Nanobody designs against the bacterial type IV pilus biogenesis/stability protein PilW

Target sequence: MNHFSLWMAGALLLTLAGCAQQGAVEKASPESRSDRQVNVQARIHTELGAGYFSRGQYAIALQELNIARAADPGYAPAYSVLGLVHAELREDRQAEESFRRAIDLSPNYSEAHNNYGLFLCQRGRAAESLARFEAALSNPLYATPETALANAGVCAMEKGDMAAAEVYFIRALKRAPRQPTALLGMAEFNYRKGHWLASRAQLRQLGEAAELGAQALWLGVRAERRLGDREAEASYGAQLRRRFPEAIQTQWLITGQYDQSGSLL

Starting nanobody, numbered sequentially along the chain: DVQLVESGGGVVQPGGSLRLSCVASGYISSIFAIGWYRQAPGKEREKVAHIFSSGLTLYADSAKGRFTISRDESKNTVYLQMNSLRPEDTAAYYCRAWGWDLTASYWGQGTLVTVSS

Predicted complex (target, then binder):
């Protein structure tokens, strides 16, 4: 919606109201062609930056994003990805500046609002994070609102608002019944409420759709321990030790610290 | 909601070829990359190939020269052409997509490839 393109039939929107002779005006706009070429380069290098970020190659991701910003300083997605990279590097001031810049450039950019909300939640700024997730949801063209709903549920639960968390998770799962964050979040929610059979069922559903990460395996250990299924507990524990030997959840397993919940985000 | 459905897996002799398909549906214009991963029995899931919305591709070393990732935008489909298949290519193959929210990715259900004589 906010990316309503200037790709409309060869004219600036305001100049279309002037009814200018389109042939001459369109031919005389080489800046239009230059901006498109710069935008394409900015898009390409932003995509590369996001790809390297997803692989954990943060230094290379920064290099690509710097190229993207040089090509188009107004390309909002570059700043949203840059915020994520800085957040992983624990460069919190630069992360927040980058997220704010993305939103300033594109106020209805739901993915940037969601990413900023996640950063805020991870830094214990829950009220601010929920405002960002709601801003993401306010755009009806947001293709994956279940992502922001799931994140909001986790953040509400982490600040102790279990009633709000449940509502967010239900809304997310109604839109996308297999959304991974919502399934894990609801499974943790049910574990905390003592509904360990429901927690088990949601973890099984998640495992059918995706490979379980360390946090999910740790919940599996805790839930099956509560349910008294030693074989299932051991299976989750073996997977956790084998696949994530350096994770904090594996240390909690080895030292028997079953009261540690961990981070869902 | 973005959904991914893989197909094209099967049993093939060493040296053979298969083409895997990943059909994407939902709001795919927010997707910046789609990739193929595989998981052999007892091993961790590993990347195979990626294609970005710009058309750029990246390959794992094990795939270079034998596998080709491509996209047909008119069908919202990403392909993995696998040639000169070896027994060590036996795995479940998964399609994965990333949106610009980067905090989550979307996985398909997988398709099984078996390379045996």
């Amino acid at each position: 919606m906010n990316h309503f393109s200037l790709w409309m039939a060869g004219a600036l929107l305001l100049t279309l109201a002037g009814c200018a002779q389109q042939g001459a005006v369109e031919k005389a706009s080489p800046e239009s062609r230059s901006d498109r070429q710069v935008n394409v380069q900015a898009r390409i290098h932003t995509e590369l930056g996001a790809g390297y970020f997803s692989r954990g190659q943060y230094a290379i991701a920064l290099q690509e994003l710097n190229i993207a910003r040089a090509a188009d300083p107004g390309y909002a997605p570059a700043y949203s990805v840059l915020g994520l990279v800085h957040a992983e590097l624990r460069e919190d001031r630069q992360a927040e500046e980058s997220f704010r810049r993305a939103i300033d450039l594109s106020p209805n950019y739901s993915e940037a609002h969601n990413n900023y909300g996640l950063f805020l939640c991870q830094r214990g700024r829950a009220a601010e994070s929920l405002a960002r997730f709601e801003a993401a949801l306010s755009n009806p063209l947001y293709a994956t609102p279940e992502t922001a709903l799931a994140n909001a549920g986790v953040c509400a639960m982490e600040k102790g608002d279990m009633a709000a968390a449940e509502v967010y998770f239900i809304r997310a799962l109604k839109r996308a019944p297999r959304q991974p964050t919502a399934l894990l979040g609801m499974a943790e929610f049910n574990y905390r409420k003592g509904h360990w059979l429901a927690s088990r069922a949601q973890l099984r559903q998640l495992g059918e759709a995706a490979e379980l990460g360390a946090q999910a395996l740790w919940l599996g250990v805790r839930a099956e321990r509560r349910l008294g299924d030693r074989e299932a507990e051991a299976s989750y524990g073996a997977q956790l030790r084998r696949r994530f030997p350096e994770a904090i959840q594996t240390q909690w397993l080895i030292t028997g610290q079953y009261d540690q919940s961990g981070s869902l985000l | 909601d973005v959904q991914l459905v893989e197909s094209g897996g099967g049993v093939v002799q060493p040296g053979g070829s298969l083409r895997l398909s990943c059909v994407a549906s939902g709001y795919i214009s927010s997707i910046f990359a789609i990739g193929w991963y595989r998981q052999a029995p007892g091993k961790e899931r590993e990347k195979v190939a990626h294609i970005f919305s710009s058309g750029l591709t990246l390959y794992a070393d094990s795939a270079k020269g034998r596998f080709t990732i491509s996209r047909d935008e008119s069908k919202n489909t990403v392909y993995l052409q696998m040639n000169s298949l070896r027994p060590e290519d036996t795995a479940a193959y998964y399609c994965r997509a990333w949106g610009w929210d980067l905090t989550a990715s979307y996985w398909g259900q997988g398709t099984l490839v078996t390379v045996s004589s």

All structures and binding outcomes described here were computed, and none was measured.

The first candidate, W98M in CDR3, was superior to the starting design by the score and became the parent. Tryptophan and methionine each only grazed target S54, so the local contacts did not explain the gain. The nanobody did shift, however, bringing its Y106 against target T144.

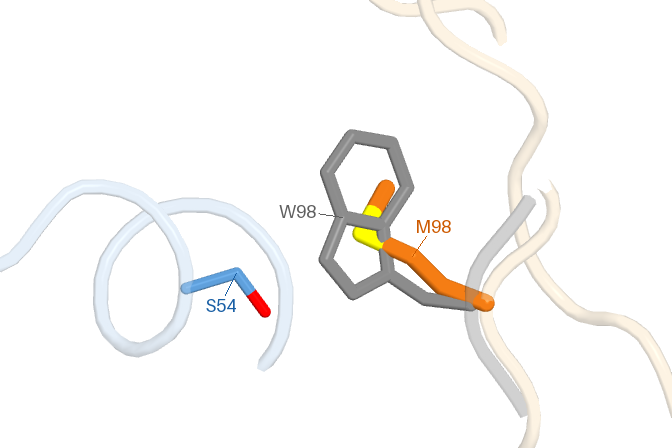
W98M beside target S54, with the old side chain in gray, the new one in orange and the target in blue. Only one of the repeated predictions is pictured each time, with dashes for its possible hydrogen bonds; only those that persist from model to model count as bonds in the text.

D101F, also in CDR3, was far inferior by the score and was dropped. The aspartate had lain against target E111 and T147 while hydrogen bonding to Y142, T144 and T147. A phenyl ring cannot accept those bonds, which probably explained why no reliable binding mode emerged.

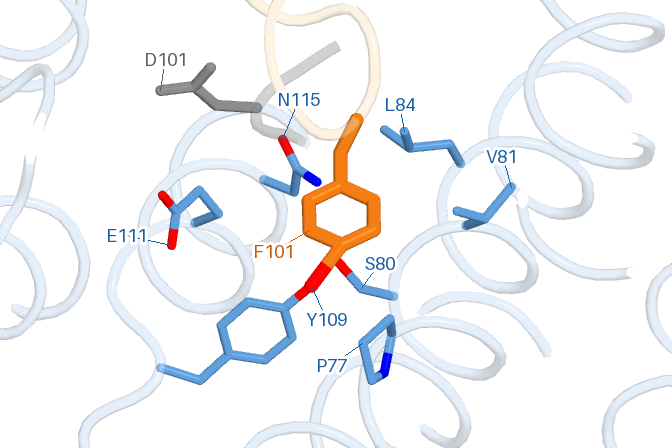
D101F with target P77, V81, L84, Y109, E111 and N115.

The next candidate combined S54D+L56R in CDR2 with D101G. It scored far below the parent and could not be placed with confidence. Binder S54 had hydrogen bonded to target E47, and L56 had rested on target I44 and L48. The replacements would have put an acid beside an acid, charged a hydrophobic contact and removed the D101 carboxylate. Any of these could have been responsible.

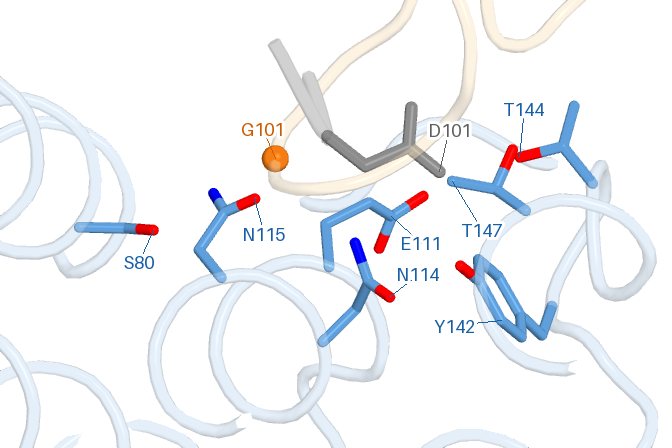
D101G laid onto the parent's pose, with target E111, N114, Y142, T144 and T147.

I28T+F52L+S53R, spanning CDR1 and CDR2, was superior by the score and was carried forward. Binder T28 met target A143, where isoleucine had made no steady contact. L52 kept the phenylalanine's contacts with target E47 and L48 but left G51, which binder F32 and L58 now reached. R53 gave up the serine's hydrogen bond and only brushed E47, so a salt bridge was not the evident explanation. No single replacement could be credited.

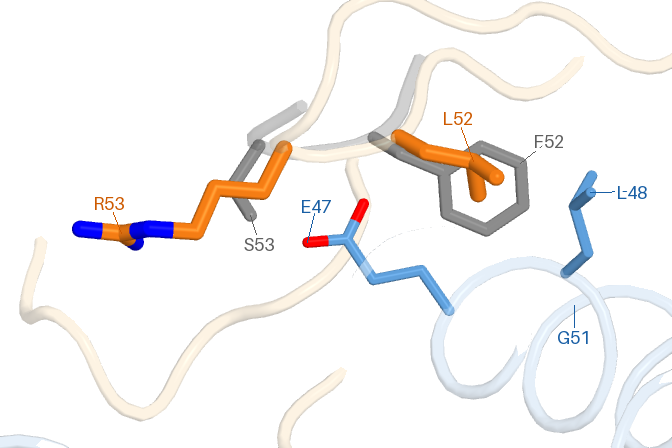
F52L and S53R with target E47, L48 and G51.

With M98F+T103L in CDR3, the score again showed a superior candidate, which became the parent. F98 settled against target S54, which methionine had hardly reached. Binder T103 had touched target L118, whereas L103 lay on A50, F53 and L84, a nonpolar patch well suited to leucine. Its neighbor L102 left A50 and gained a backbone hydrogen bond to target N115. Closer hydrophobic packing probably helped, though the two replacements were not separated.

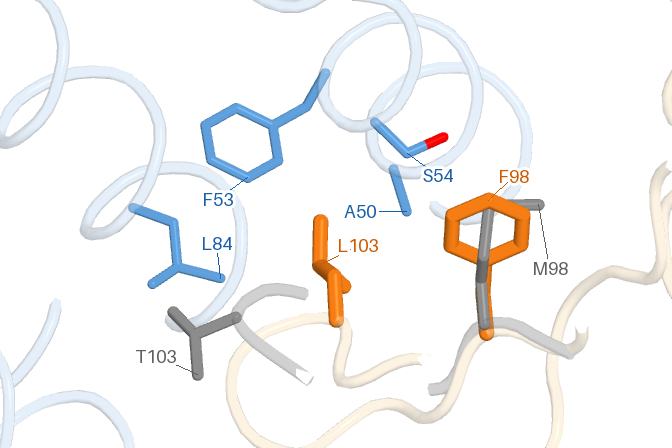
T103L and M98F with target A50, F53, S54 and L84, the old binder laid onto the new pose.

G26P+S29N+S54K+L102Y touched all three CDRs and proved far inferior by the score, with no dependable pose. Binder G26 and S29 had made little or no contact, but S54 had bonded to target E47, and L102 had packed against target N115 and L118. Losing the serine hydroxyl, crowding CDR3 with tyrosine or stiffening CDR1 with proline were all plausible causes. The parent was kept.

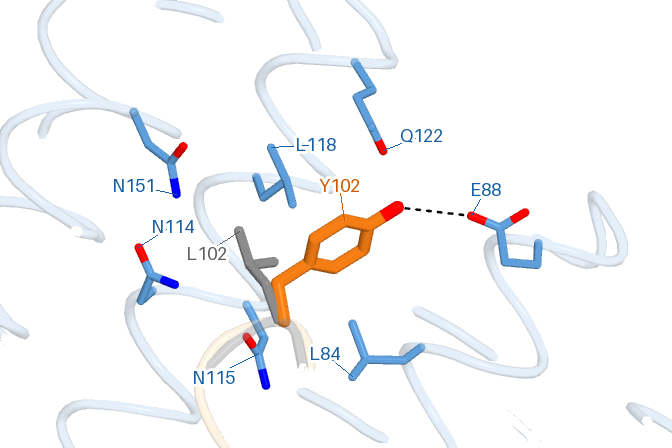
L102Y with target L84, E88, N114, N115, L118 and Q122.

The CDR1 pair Y27R+F32W also fell far below the parent by the score. R27 retained the tyrosine's contact with target A143 and added a hydrogen bond to its backbone, but sat near the like charge of target R175. W32 extended the phenylalanine's contact from target A50 to G51. The nanobody shifted, and its H50 and Y59 lost target R55 while L58 lost Y52. Repulsion or added bulk may have outweighed the new contacts.

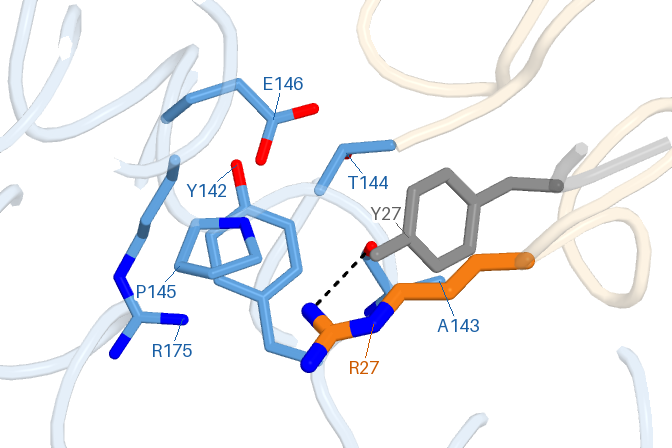
Y27R with target Y142, A143, T144, E146 and R175.

L56Y+F98L+W100Y+D101N, in CDR2 and CDR3, was far inferior by the score and was set aside. Y56 added target I44 to the leucine's contact with L48, but L98 nearly lost target S54. Y100 kept target T46, V81 and E111 without reaching P30 and E47 as tryptophan had. N101 still bonded to target Y142 and T144, but no longer to T147. The pose moved, and the thinner CDR3 contacts were a likely cost.

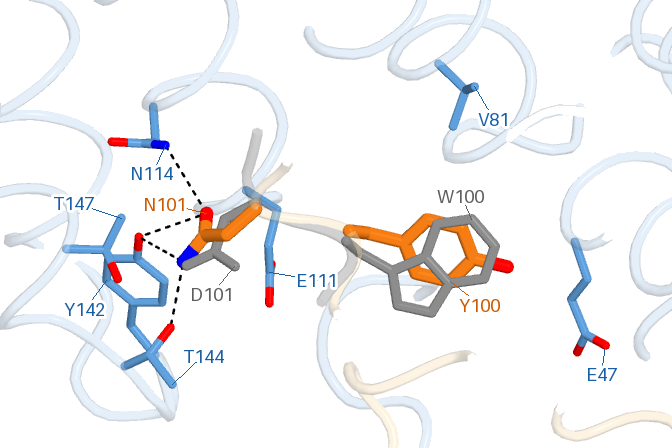
W100Y and D101N with target E47, V81, E111, Y142, T144 and T147.

G55R+L102N, in CDR2 and CDR3, was about level with the parent by the score and was not adopted. Binder position 55 made no steady contact with either side chain. N102 preserved the backbone bond to target N115 and the contact with L118, suggesting that leucine was not essential there. As the pose shifted, the framework traded a salt bridge to target E211 for one to R243.

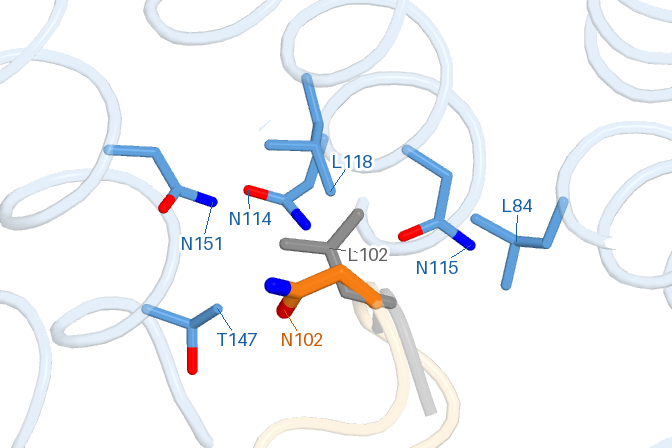
L102N with target L84, N114, N115, L118 and T147.

F32L+A33G+R53K+A104L, spread over the three CDRs, was superior by the score and became the parent. L104 reached target T147 and P180, where alanine had made no steady contact, plausibly adding useful nonpolar burial. L32 lay against target E47 instead of A50. G33 stayed off the target, and K53 grazed E47 as arginine had. The nanobody moved, gaining contacts with target I44, Q57 and R178 and losing some with E211. The gain belonged to the set as a whole.

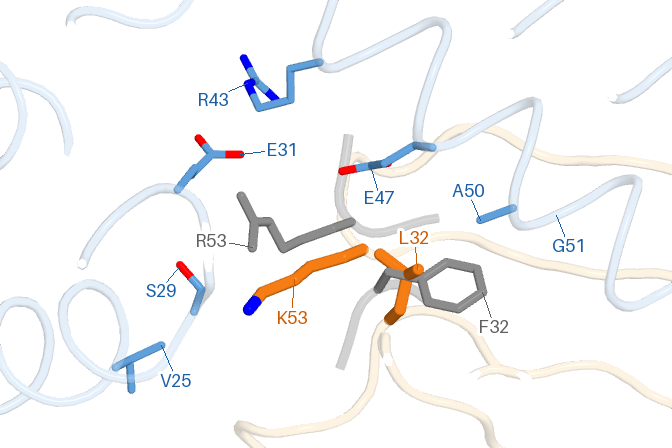
R53K and F32L with target R43, E47, A50 and G51.

By the score, L32H in CDR1 was far inferior, and leucine stayed. Histidine rested on target A50 rather than E47. Binder W100 lost target P77, and D101 lost its bond to N114. Since this replacement came alone, it suggested that the side chain at 32 influenced how CDR3 was seated, and that a polar ring served less well than leucine in this parent.

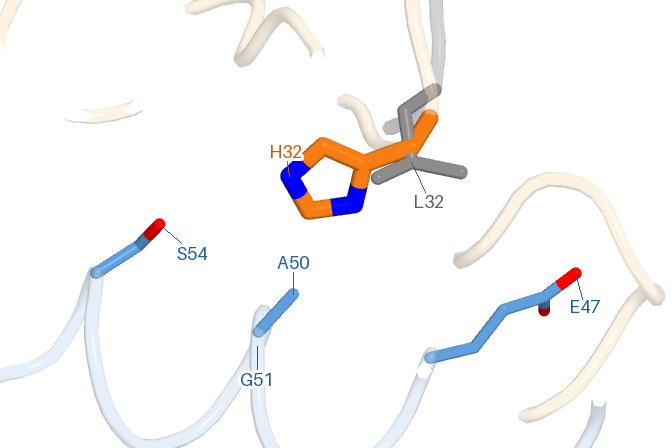
L32H with target E47, A50, G51 and S54.

R96N, at the base of CDR3, left the score essentially unchanged and was not retained. Arginine had hydrogen bonded to the backbone of target S54, while asparagine made no steady contact. Binder Y59 also lost its backbone bond to target R55, and F98 gained G51. The arginine's bond appeared dispensable.

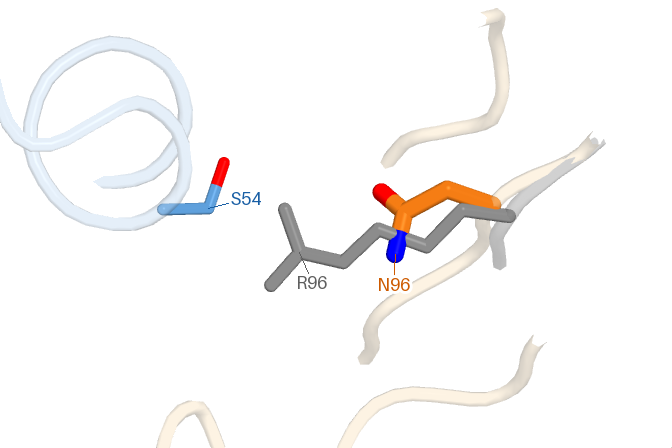
R96N beside target S54.

S54G in CDR2 gave a candidate far inferior to the parent by the score, and it was discarded. Binder S54 had held target E47 through both side chain and backbone. Glycine lost both hydrogen bonds, and nearby L56 came off target I44. The small hydroxyl seemed to anchor this turn, consistent with the earlier candidates that carried aspartate or lysine here.

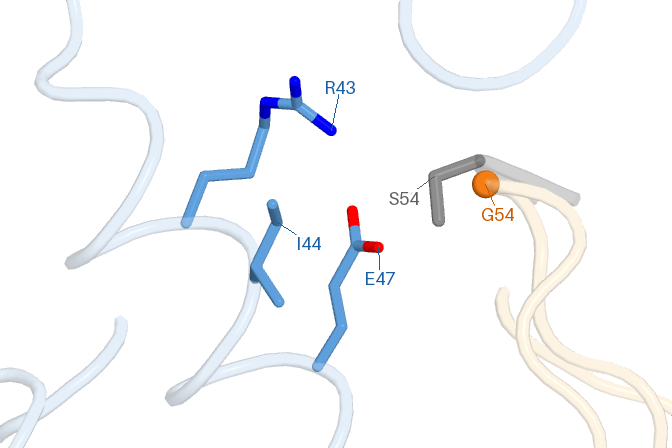
S54G with target R43, I44 and E47.

Y27F+R96F+S105E+Y106D, in CDR1 and CDR3, came out far inferior by the score and yielded no trustworthy complex. Binder Y27 had lain on target A143, R96 had bonded to target S54, and Y106 had covered target P180, which S105 just brushed. Exchanging a ring on proline for two adjacent acids was a plausible penalty, but no replacement was isolated. The parent stood.

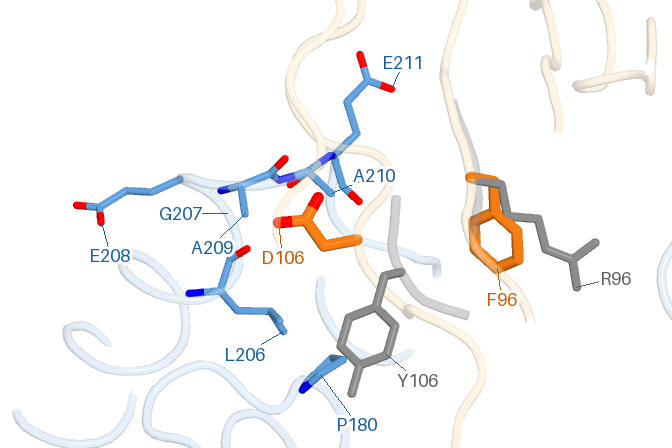
Y106D and R96F laid onto the parent's pose, with target P180, E208, A209, A210 and E211.

The score placed L56F+W100V+L103V, in CDR2 and CDR3, far below the parent, which was kept. F56 added target A9, G10 and L13 to the leucine's I44 and L48. V100, however, lost target P30, T46, P77 and V81, keeping only E111 and the backbone bond to N115. V103 lost target F53 and L84 and held only L118. In the shifted pose, the valines were probably too short to fill these surfaces.

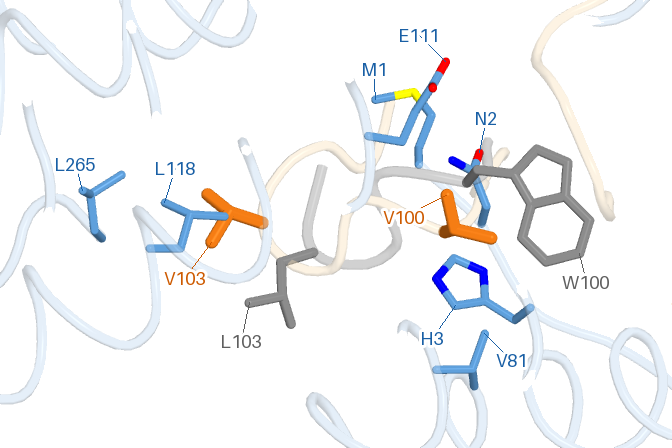
W100V and L103V with target V81, E111 and L118.

Y27W+S30N+L32V+L58Y, in CDR1 and CDR2, was far inferior by the score and was rejected, its placement uncertain. In the parent, Y27 had met target A143, S30 had skimmed T144, L32 had touched E47, and L58 had nestled against G51, Y52 and R55. Larger rings at 27 and 58 or a shorter chain at 32 might have spoiled the fit, but without a pose the cause remained open.

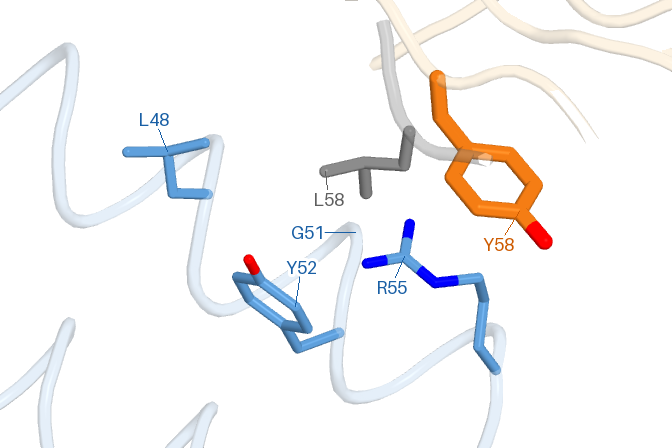
L58Y with target L48, G51, Y52 and R55.

L58E in CDR2 was far inferior by the score, so leucine remained. The leucine had covered target G51, Y52 and R55. Although glutamate might have paired with that arginine, no reliable pose was found. The site seemed to need a compact hydrophobic side chain more than a complementary charge, which also fitted the candidate with tyrosine here.

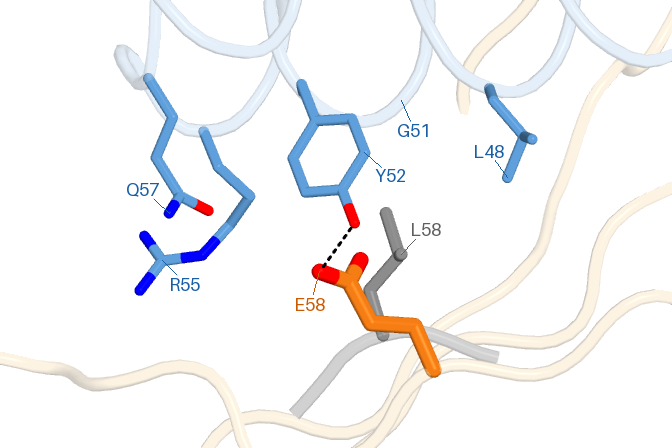
L58E with target L48, G51, Y52, R55 and Q57.

The best design overall carried I28T+F32L+A33G+F52L+S53K+W98F+T103L+A104L. It was far superior to the start by the score, and its interface was predicted with confidence.

Final nanobody: DVQLVESGGGVVQPGGSLRLSCVASGYTSSILGIGWYRQAPGKEREKVAHILKSGLTLYADSAKGRFTISRDESKNTVYLQMNSLRPEDTAAYYCRAFGWDLLLSYWGQGTLVTVSS

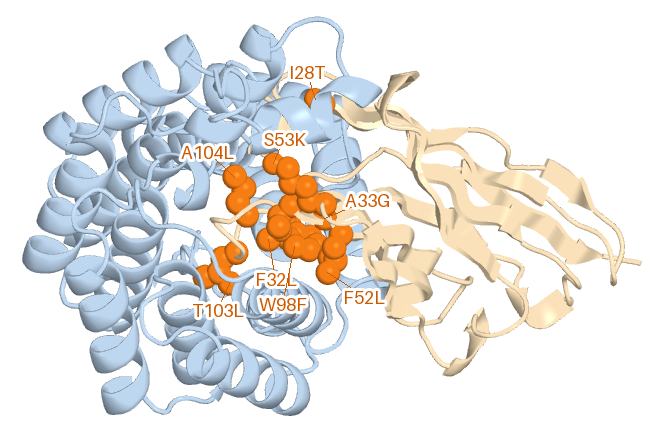
The whole final complex, with the target in pale blue, the binder in pale orange and side chains that differ from the start as orange spheres.

The predictions favored two polar anchors: binder S54 bonded to target E47, and D101 bonded to target N114, Y142 and T144. They also favored leucine at binder 58, against target G51, Y52 and R55, and at 32, against E47. Each of these four positions had a single replacement that sharply lowered the score.

Around them, the predictions favored broad hydrophobic coverage, although this evidence came from combined replacements. Binder W100 spanned target P30, T46, P77, V81 and E111, while L103 covered F53, L84 and L118. L104 and Y106 met target P180, F98 met target S54, and L52 and L56 lay on target L48. Binder positions 55, 96 and 102 tolerated the arginine or asparagine tried there.

The changes to avoid, by these predictions, were removing the hydroxyl at 54 or the carboxylate at 101, an acid at 58 and histidine at 32. With less certainty, they also included smaller side chains at 100 and 103, and a positive charge at 27 near target R175.